# Side-chain substitutions in a minibinder against chorismate mutase

The target was chorismate mutase from Pseudomonadota.

Target sequence: MINAGEEVVSDVELTSLRQTIDELDEQLVILLARRFQVTEQVGRLKARQRWQAVDPEREARQRHRYLTLAGQHGLDQSLTLRIFRSIIDEVVRNHRAFIGE

Starting binder sequence: SEGLTPEEQYEYGRERYEELAEILERNGALEEFYEALDEAHEEAEENGATQEERFQAFMNILDAFAAAQ

Here is the predicted structure of the unmutated complex.
């Protein structure tokens, strides 16, 4: 015998959690967009200086920073690295377009 | 010559680092590696090193840590 009031409360709680996720997703998109705007400026600088798009020393130091931040905020480190790999690969692709090689 | 282009050399450096990082993690040497990278970075900033000089220093550190495994 299921209480209809308990099922409705559970549905409301789910809706509230999904609304919170939607708000967080908006903030993630905003931050990601700002990050790509900054890395675009870096890419244009690299083109003027004739620097290579891939910067493995910088990437290695970034990886250490991401792992440290993940630990500090309770995010799984393997997940963090996968997410930032995708972001960095797109940044490098954009930089190659600016450098012309 | 039969060498890699600069772009290919930098991409090779990325591949080398990623392979080495897995080995260093298993061997418990990853923190020491990052400390070496931080030290080299600070020196490069103080000396105004070029991108090529920073890349060569990075590759030298990779080679040293790989040889120590």
């Amino acid at each position: 015998m299921i209480n209809a009031g308990e099922e409705v409360v559970s549905d409301v709680e789910l809706t509230s959690l999904r609304q919170t996720i939607d708000e967080l997703d908006e903030q993630l998109v905003i931050l990601l967009a700002r990050r790509f705007q900054v890395t675009e400026q870096v890419g244009r600088l690299k083109a003027r200086q004739r620097w290579q798009a891939v910067d493995p020393e910088r990437e290695a130091r970034q990886r250490h920073r991401y792992l440290t931040l993940a630990g500090q905020h309770g995010l799984d480190q393997s997940l963090t690295l996968r997410i930032f790999r995708s972001i960095i690969d797109e940044v490098v692709r954009n930089h190659r377009a600016f450098i012309g090689e | 010559s039969e060498g890699l282009t600069p772009e290919e050399q930098y991409e090779y450096g990325r591949e080398r680092y990623e392979e080495l990082a897995e080995i260093l993690e298993r061997n418990g040497a990853l923190e020491e590696f990052y400390e070496a990278l931080d030290e080299a970075h600070e020196e490069a900033e103080e000396n105004g090193a070029t991108q090529e000089e920073r890349f060569q220093a990075f590759m030298n550190i990779l080679d040293a840590f790989a040889a120590a495994q």

All structures and binding effects described here were predicted by evaluating computer-modelled interfaces, and none was measured.

## Charged and aromatic positions across the three helices

The first design changed R to E at position 14, in the binder's first helix, and was predicted to diminish binding relative to the starting sequence, which served as the reference. R14 had rested against the target's V54 and formed salt bridges with its E59 and D89, although it also lay near the positive R85. The glutamate paired with that R85, but gave up the arginine's contacts and brought a negative charge close to E59. The exchange suggested that this mixed patch of charges was better served by a cation, so the arginine was kept.

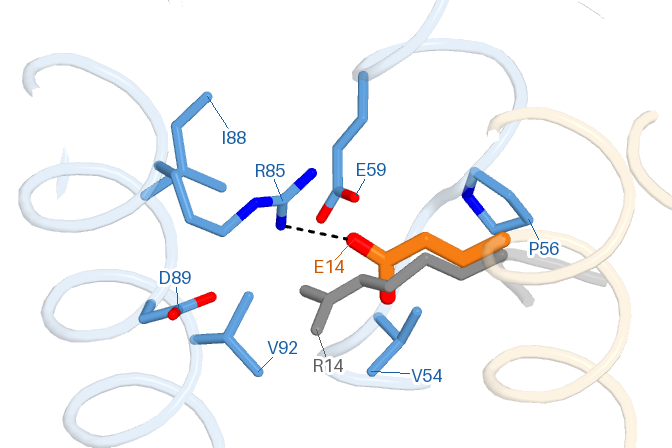
R to E at binder position 14 near target V54, E59, R85 and D89, with the old side chain in gray, the new one in orange and target residues in blue. Dashes in these pictures mark polar contacts in a single prediction; a bond that most other predictions lack is treated as absent in the text.

Two substitutions in the second helix, Y to L at position 34 and D to R at position 38, also gave a poorer predicted binder. In the reference, Y34 lay against the target's H64, and D38 formed a salt bridge with the target's R61. The variant could not be placed reliably on the target, so its contacts were unknown. Losing the aromatic ring or setting an arginine opposite R61 could each have been responsible.

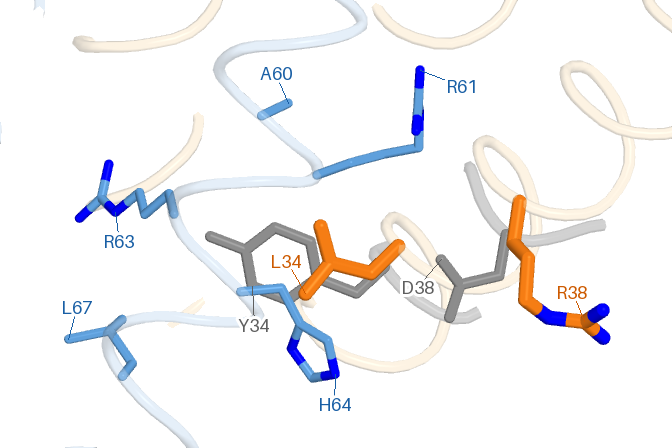
Y to L at position 34 and D to R at position 38, with target residues including R61 and H64.

Changing E to I at position 11 together with R to N at position 14 was predicted to diminish binding greatly. Both original side chains had touched the target's V54, while E11 paired with its R96 and R14 with its E59 and D89. No dependable arrangement of the complex emerged. Since neither replacement carries a charge, the loss of these salt bridges was a likely cause.

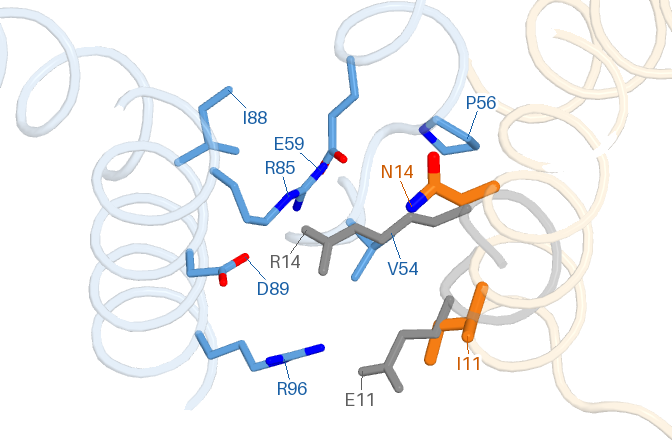
E to I at position 11 and R to N at position 14, with target V54, E59, D89 and R96.

The next design combined Y to F at position 34 with H to Y at position 41 and was a poorer predicted binder. F34 kept the contact with the target's H64 and extended it to A60 and R61. However, H41 had both leaned on R61 and hydrogen-bonded to it, whereas the larger tyrosine only grazed it. The first helix also changed its contacts: Y10 traded the target's Q52 for E59, P6 met Q52, E7 lost its hydrogen bond to Q52, and E11 left V54. The broader contact of F34 apparently did not offset the losses.

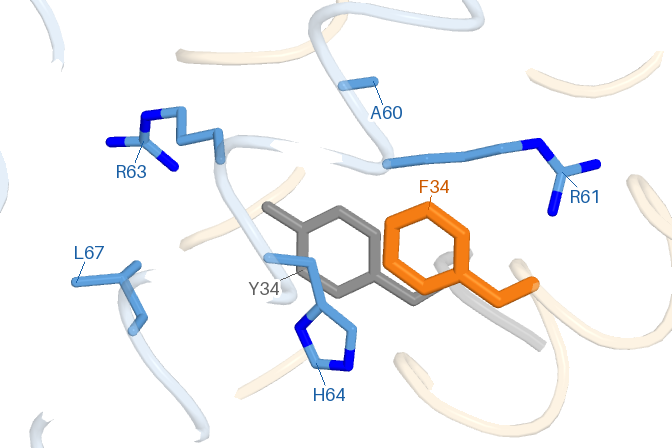
Y to F at position 34, with target A60, R61 and H64.

Predicted binding also fell with E to D at position 7 and F to Y at position 58, the latter in the third helix. Locally, little changed. D7 preserved a backbone hydrogen bond with the target's Q52 and a salt bridge with its R96, and Y58 covered the target's P56, E57 and A60 as the phenylalanine had. Elsewhere, P6 gained contact with Q52, but the binder's E11 and R14 slipped off V54 and its H41 lost the hydrogen bond to R61. These conservative substitutions may have subtly altered how the helices were seated.

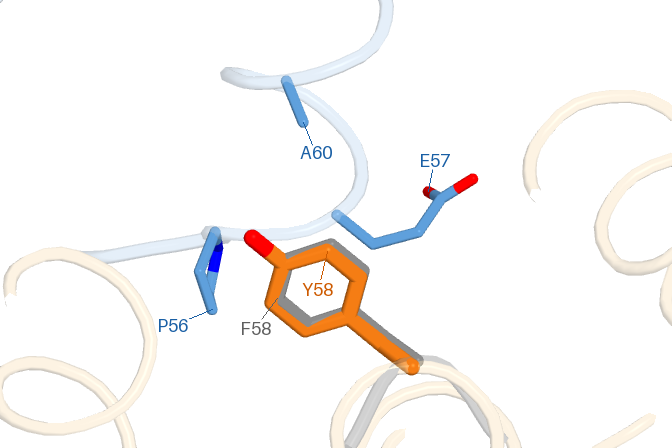
F to Y at position 58, with target P56, E57 and A60.

A single substitution of R to S at position 14 was predicted to diminish binding. Serine still hydrogen-bonded to the target's E59, but it could form no salt bridge there or with D89, and it no longer reached V54. As with glutamate at this position, a new contact between the binder's P6 and the target's Q52 did not compensate. Polarity alone seemed insufficient without the length and charge of arginine.

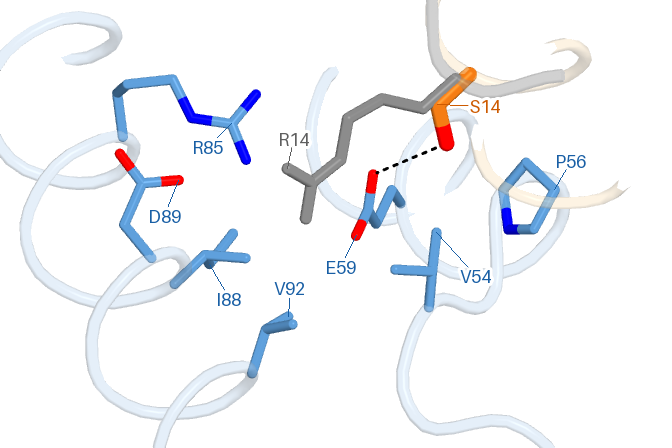
R to S at position 14, with target V54, E59, R85 and D89.

A much poorer predicted binder resulted from E to R at position 11 with L to F at position 37. E11 had been paired with the target's R96, so the reversal would be expected to turn attraction into repulsion. L37, in the second helix, had only skimmed the target's E57, A60 and R61, and a rigid ring might have crowded them. The modelled placement was too uncertain to test either explanation.

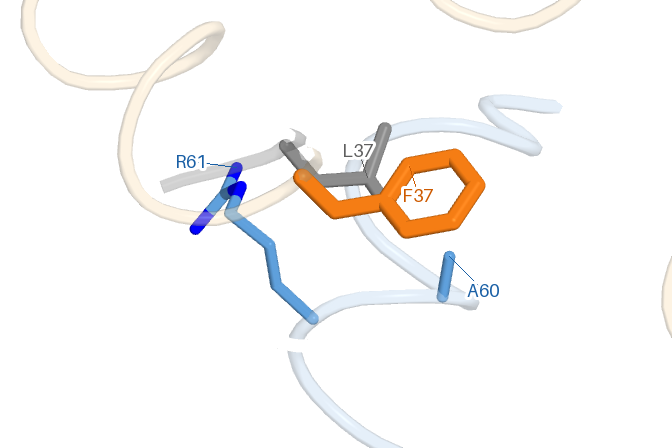
L to F at position 37, with target A60 and R61.

Substituting R to Y at position 14 and F to I at position 58 was predicted to diminish binding sharply, and left the binder without a well-defined position. Tyrosine could not reproduce the salt bridges of R14 to the target's E59 and D89. Isoleucine remained hydrophobic, but lacked the flat face that F58 had laid over the target's P56, E57 and A60. Their separate effects could not be distinguished.

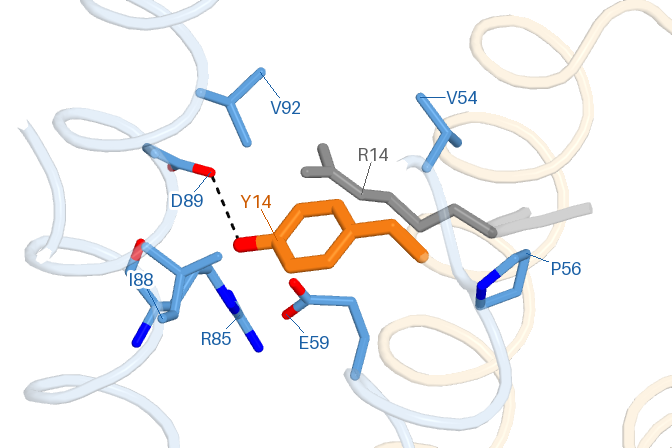
R to Y at position 14, with target V54, E59, R85 and D89.

The design carrying D to H at position 38 and F to D at position 58 was likewise a far poorer predicted binder, with no trustworthy model of its interface. Histidine removed the negative charge that had paired with the target's R61. Aspartate replaced the ring covering the target's P56 and A60 with a small anion, which would probably be unwelcome both on that nonpolar surface and beside E57.

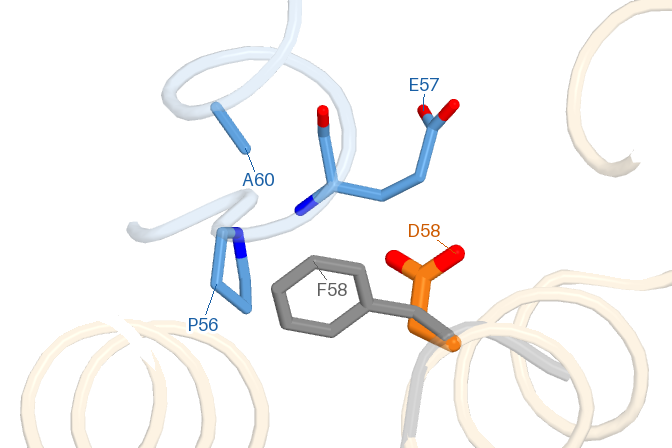
F to D at position 58, with the variant superimposed on the reference pose beside target P56, E57 and A60.

## Helix 1 and its neighbours on the target

On its own, Y to R at position 17 was predicted to diminish binding greatly. The tyrosine had lain against the target's A60 and R63, and an aromatic ring is well suited to both a methyl group and the side of an arginine. The variant found no convincing fit, plausibly because it removed that ring and introduced a positive charge next to R63.

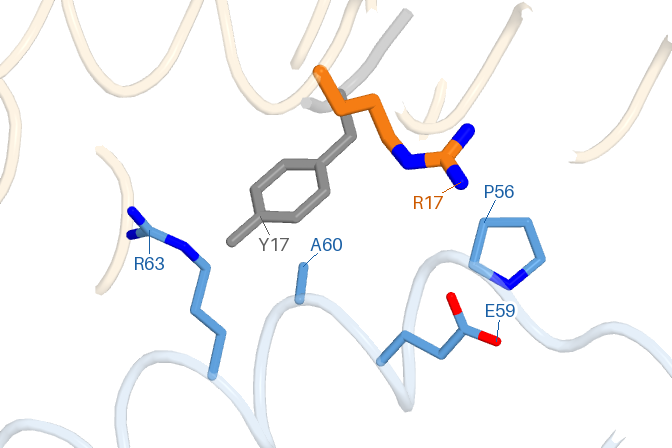
Y to R at position 17, with target P56, E59, A60 and R63.

R to E at position 14, now accompanied by E to M at position 18, again yielded a poorer predicted binder. E14 retained contact with the target's V54, but sat near the like charge of E59 and lost the arginine's salt bridges. E18 had formed a salt bridge with the target's R85, which the neutral methionine merely brushed. Removing the neighbouring acid therefore did not rescue glutamate at position 14, and the starting sequence remained the reference.

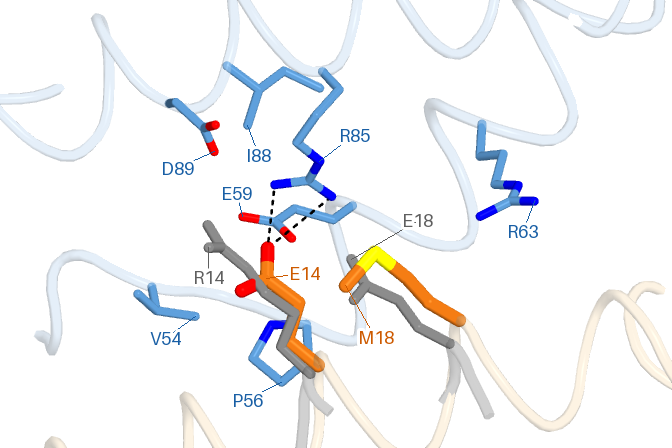
R to E at position 14 and E to M at position 18, with target V54, E59, R85 and D89.

Changing P to K at position 6, near the start of the first helix, was predicted to boost binding. Proline had made only marginal contact with Q52, in a loop of the target, whereas the long, flexible lysine settled against it. No salt bridge appeared, so the gain may have come from closer packing or from the different backbone preferences of the two residues. This design became the reference.

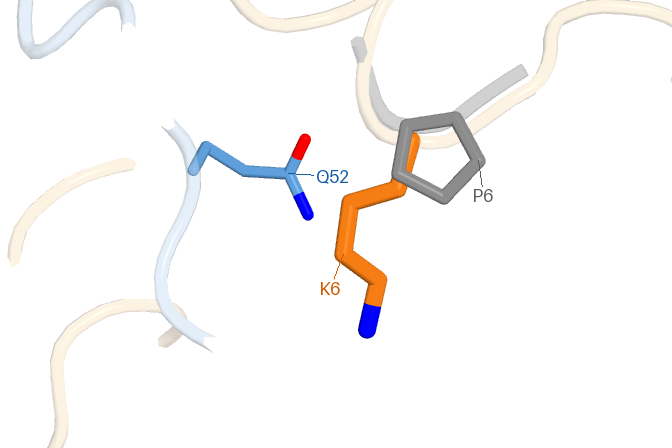
P to K at position 6, with target Q52.

Adding R to K at position 16 and A to F at position 21 produced a better predicted binder. Position 16 made no persistent contact with the target before or after. At position 21, where alanine had also made none, the phenyl ring reached the target's R63, L67 and L81. The binder's E18 gained a salt bridge with R63, while its Q51 lost a hydrogen bond to the backbone of the target's Q52. Burial of the leucine surface was the most plausible source of the gain, although F21 was not tested alone. Both substitutions were carried into the new reference.

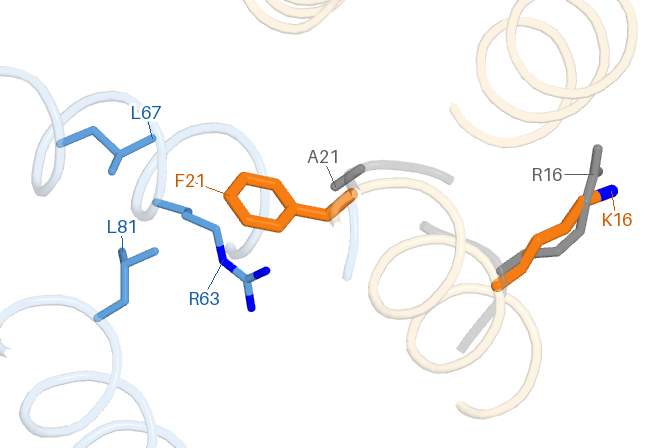
A to F at position 21 and R to K at position 16, with target R63, L67 and L81.

## The loop around Q52 and the helix bearing R61

K to F at position 6 with L to M at position 37 was predicted to diminish binding substantially. F6 met the target's Q52 as the lysine had, and M37 exchanged a faint contact with the target's A60 for a firmer one with E57. The binder's E7 lost its hydrogen bond with Q52, but its Y34 gained one to the backbone of A60, and its E18 moved away from the like charge of E59. These mixed changes did not explain so large a decline, and the reference was retained.

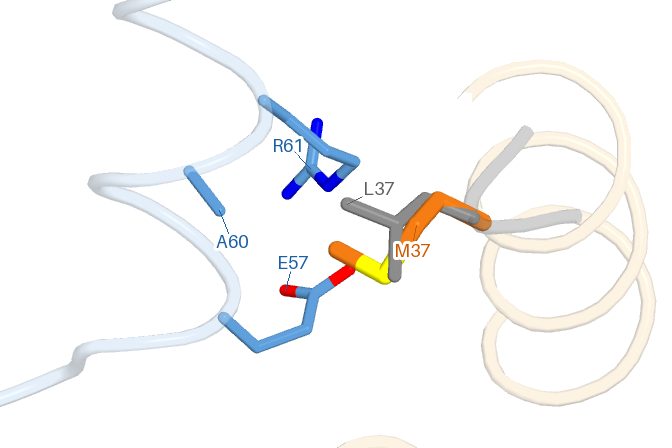
L to M at position 37, with target E57, A60 and R61.

The combination of E to Q at position 7 and Y to R at position 10 was predicted to boost binding. Q7 gave up the hydrogen bond with the target's Q52 and the salt bridge with its R96, and lay instead against E101, where a neutral amide would escape repulsion. R10 kept the tyrosine's contacts with the target's Q52 and P56, extended them to V54, and made its own hydrogen bond to Q52. Arginine offers a long aliphatic stem and a polar tip, which may have suited this partly polar stretch. The pair, whose contributions were not separated, entered the reference together.

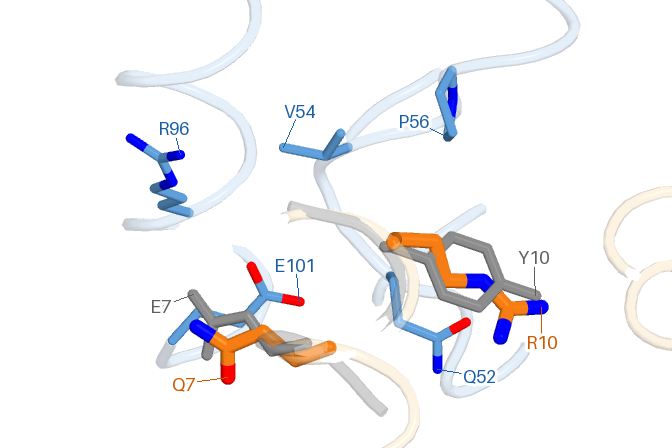
Y to R at position 10 and E to Q at position 7, with target Q52, V54, P56, R96 and E101.

Against this reference, H to Y at position 41 with Q to F at position 51 made a far poorer predicted binder. H41 had hydrogen-bonded to the target's R61, and the binder's Q51, in the third helix, had rested on the target's W51. The variant's position on the target was unresolved, so there was no evidence that F51 stacked with the tryptophan. Both designs containing Y41 had fared worse, although each carried a second substitution.

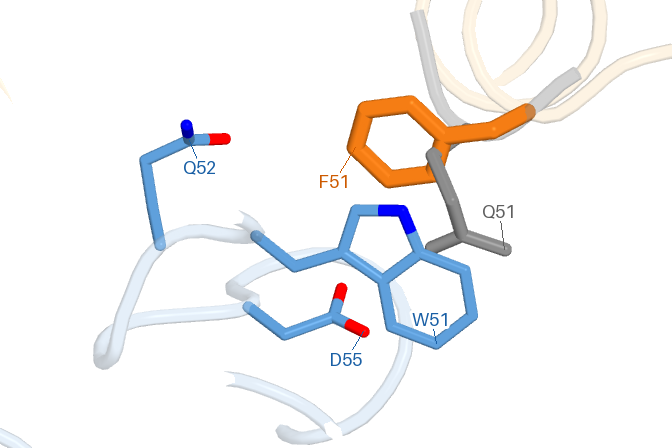
Q to F at position 51, with the variant overlaid on the reference pose beside target W51, Q52 and D55.

Predicted binding dropped steeply with Y to W at position 17 and D to R at position 38. W17 kept the contacts with the target's A60 and R63. D38 no longer had a stable partner in this reference, and R38 found none. The binder's Y34 and L37 even gained contacts with A60, so the contacts did not account for the result. The bulk of tryptophan, or an added positive charge in the vicinity of R61, might have contributed.

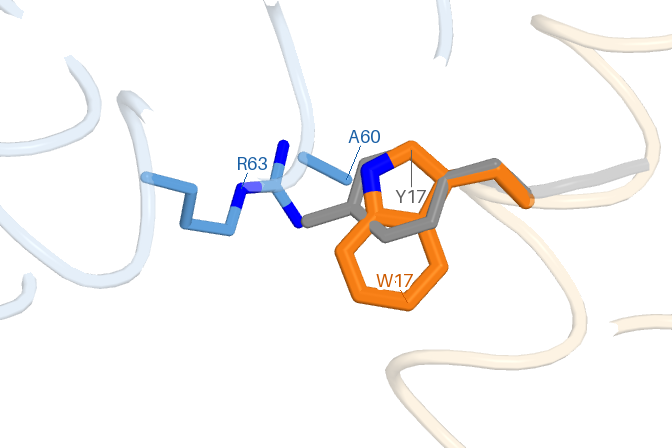
Y to W at position 17, with target A60 and R63.

F to R at position 21 together with H to Q at position 41 was predicted to diminish binding markedly, and no reliable complex was obtained. Arginine replaced the ring that had covered the target's L67 and L81 and would have brought a like charge toward R63. Glutamine can form hydrogen bonds, but lacks the ring that H41 had laid against the target's R61. Either change could have undermined the interface.

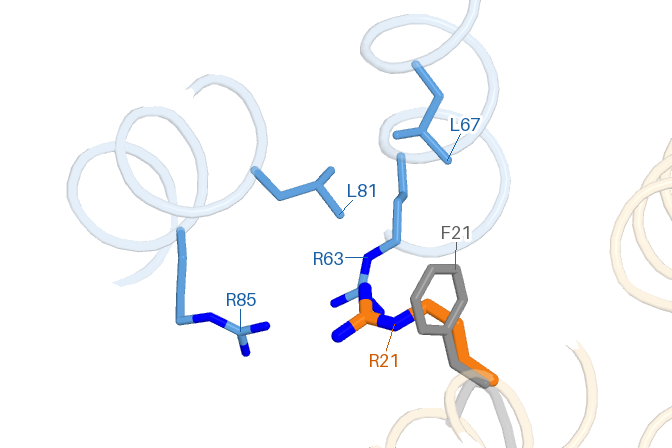
F to R at position 21, with the variant placed on the reference pose beside target R63, L67, L81 and R85.

Introduced alone, L to F at position 37 gave a much poorer predicted binder. Leucine had scarcely reached the target's A60, whereas phenylalanine pressed against E57, A60 and R61, and the binder's H41 gained a hydrogen bond to E57. Across the interface, however, R10 lost its hydrogen bond to the target's Q52. The larger ring may have wedged the binder out of its preferred seating, though the contacts alone did not explain the size of the loss. The substitution was discarded.

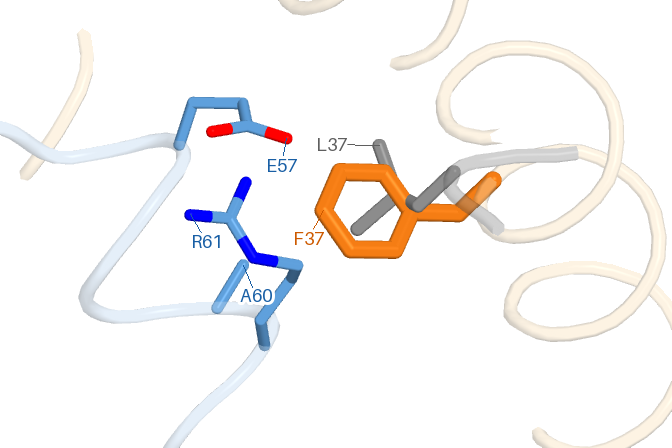
L to F at position 37, with target E57, A60 and R61.

## What the predictions favor at this site

The best design differed from the start by P to K at position 6, E to Q at position 7, Y to R at position 10, R to K at position 16 and A to F at position 21, all in the first helix. It was a far better predicted binder than the starting sequence, and its interface was modelled with confidence.

Final binder sequence: SEGLTKQEQREYGREKYEELFEILERNGALEEFYEALDEAHEEAEENGATQEERFQAFMNILDAFAAAQ

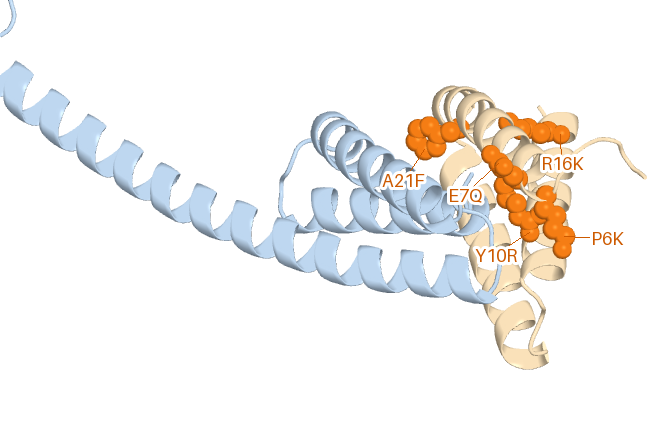
The final complex, with the target in pale blue, the binder in pale orange and side chains that differ from the start as orange spheres.

Along the first helix, the predictions favored long polar side chains at binder positions 6 and 10 against the target's Q52, with the neutral Q7 beside its E101. They also favored complementary charges: R14 for the target's E59 and D89, E11 for its R96, and E18 for its R63 and R85. The evidence was strongest for R14, where single substitutions to glutamate and serine each lowered predicted binding.

Aromatic side chains carried much of the remaining interface. The binder's Y17 covered the target's A60 and R63, F21 reached the patch at L67 and L81, and F55 and F58 lay over P56. Its Y34 met the target's H64, H41 engaged R61, and the polar Q51 rested on W51.

The predictions argued against removing the charge at position 14, putting arginine at position 17, or enlarging L37 to phenylalanine. Less directly, since these changes came in pairs, they disfavored positive charge at positions 11, 21 and 38 and the replacement of H41 or F58. Overall, they favored covering the target's exposed hydrophobic surface from the first helix, while preserving the central salt bridges and adding no bulk opposite A60 and R61.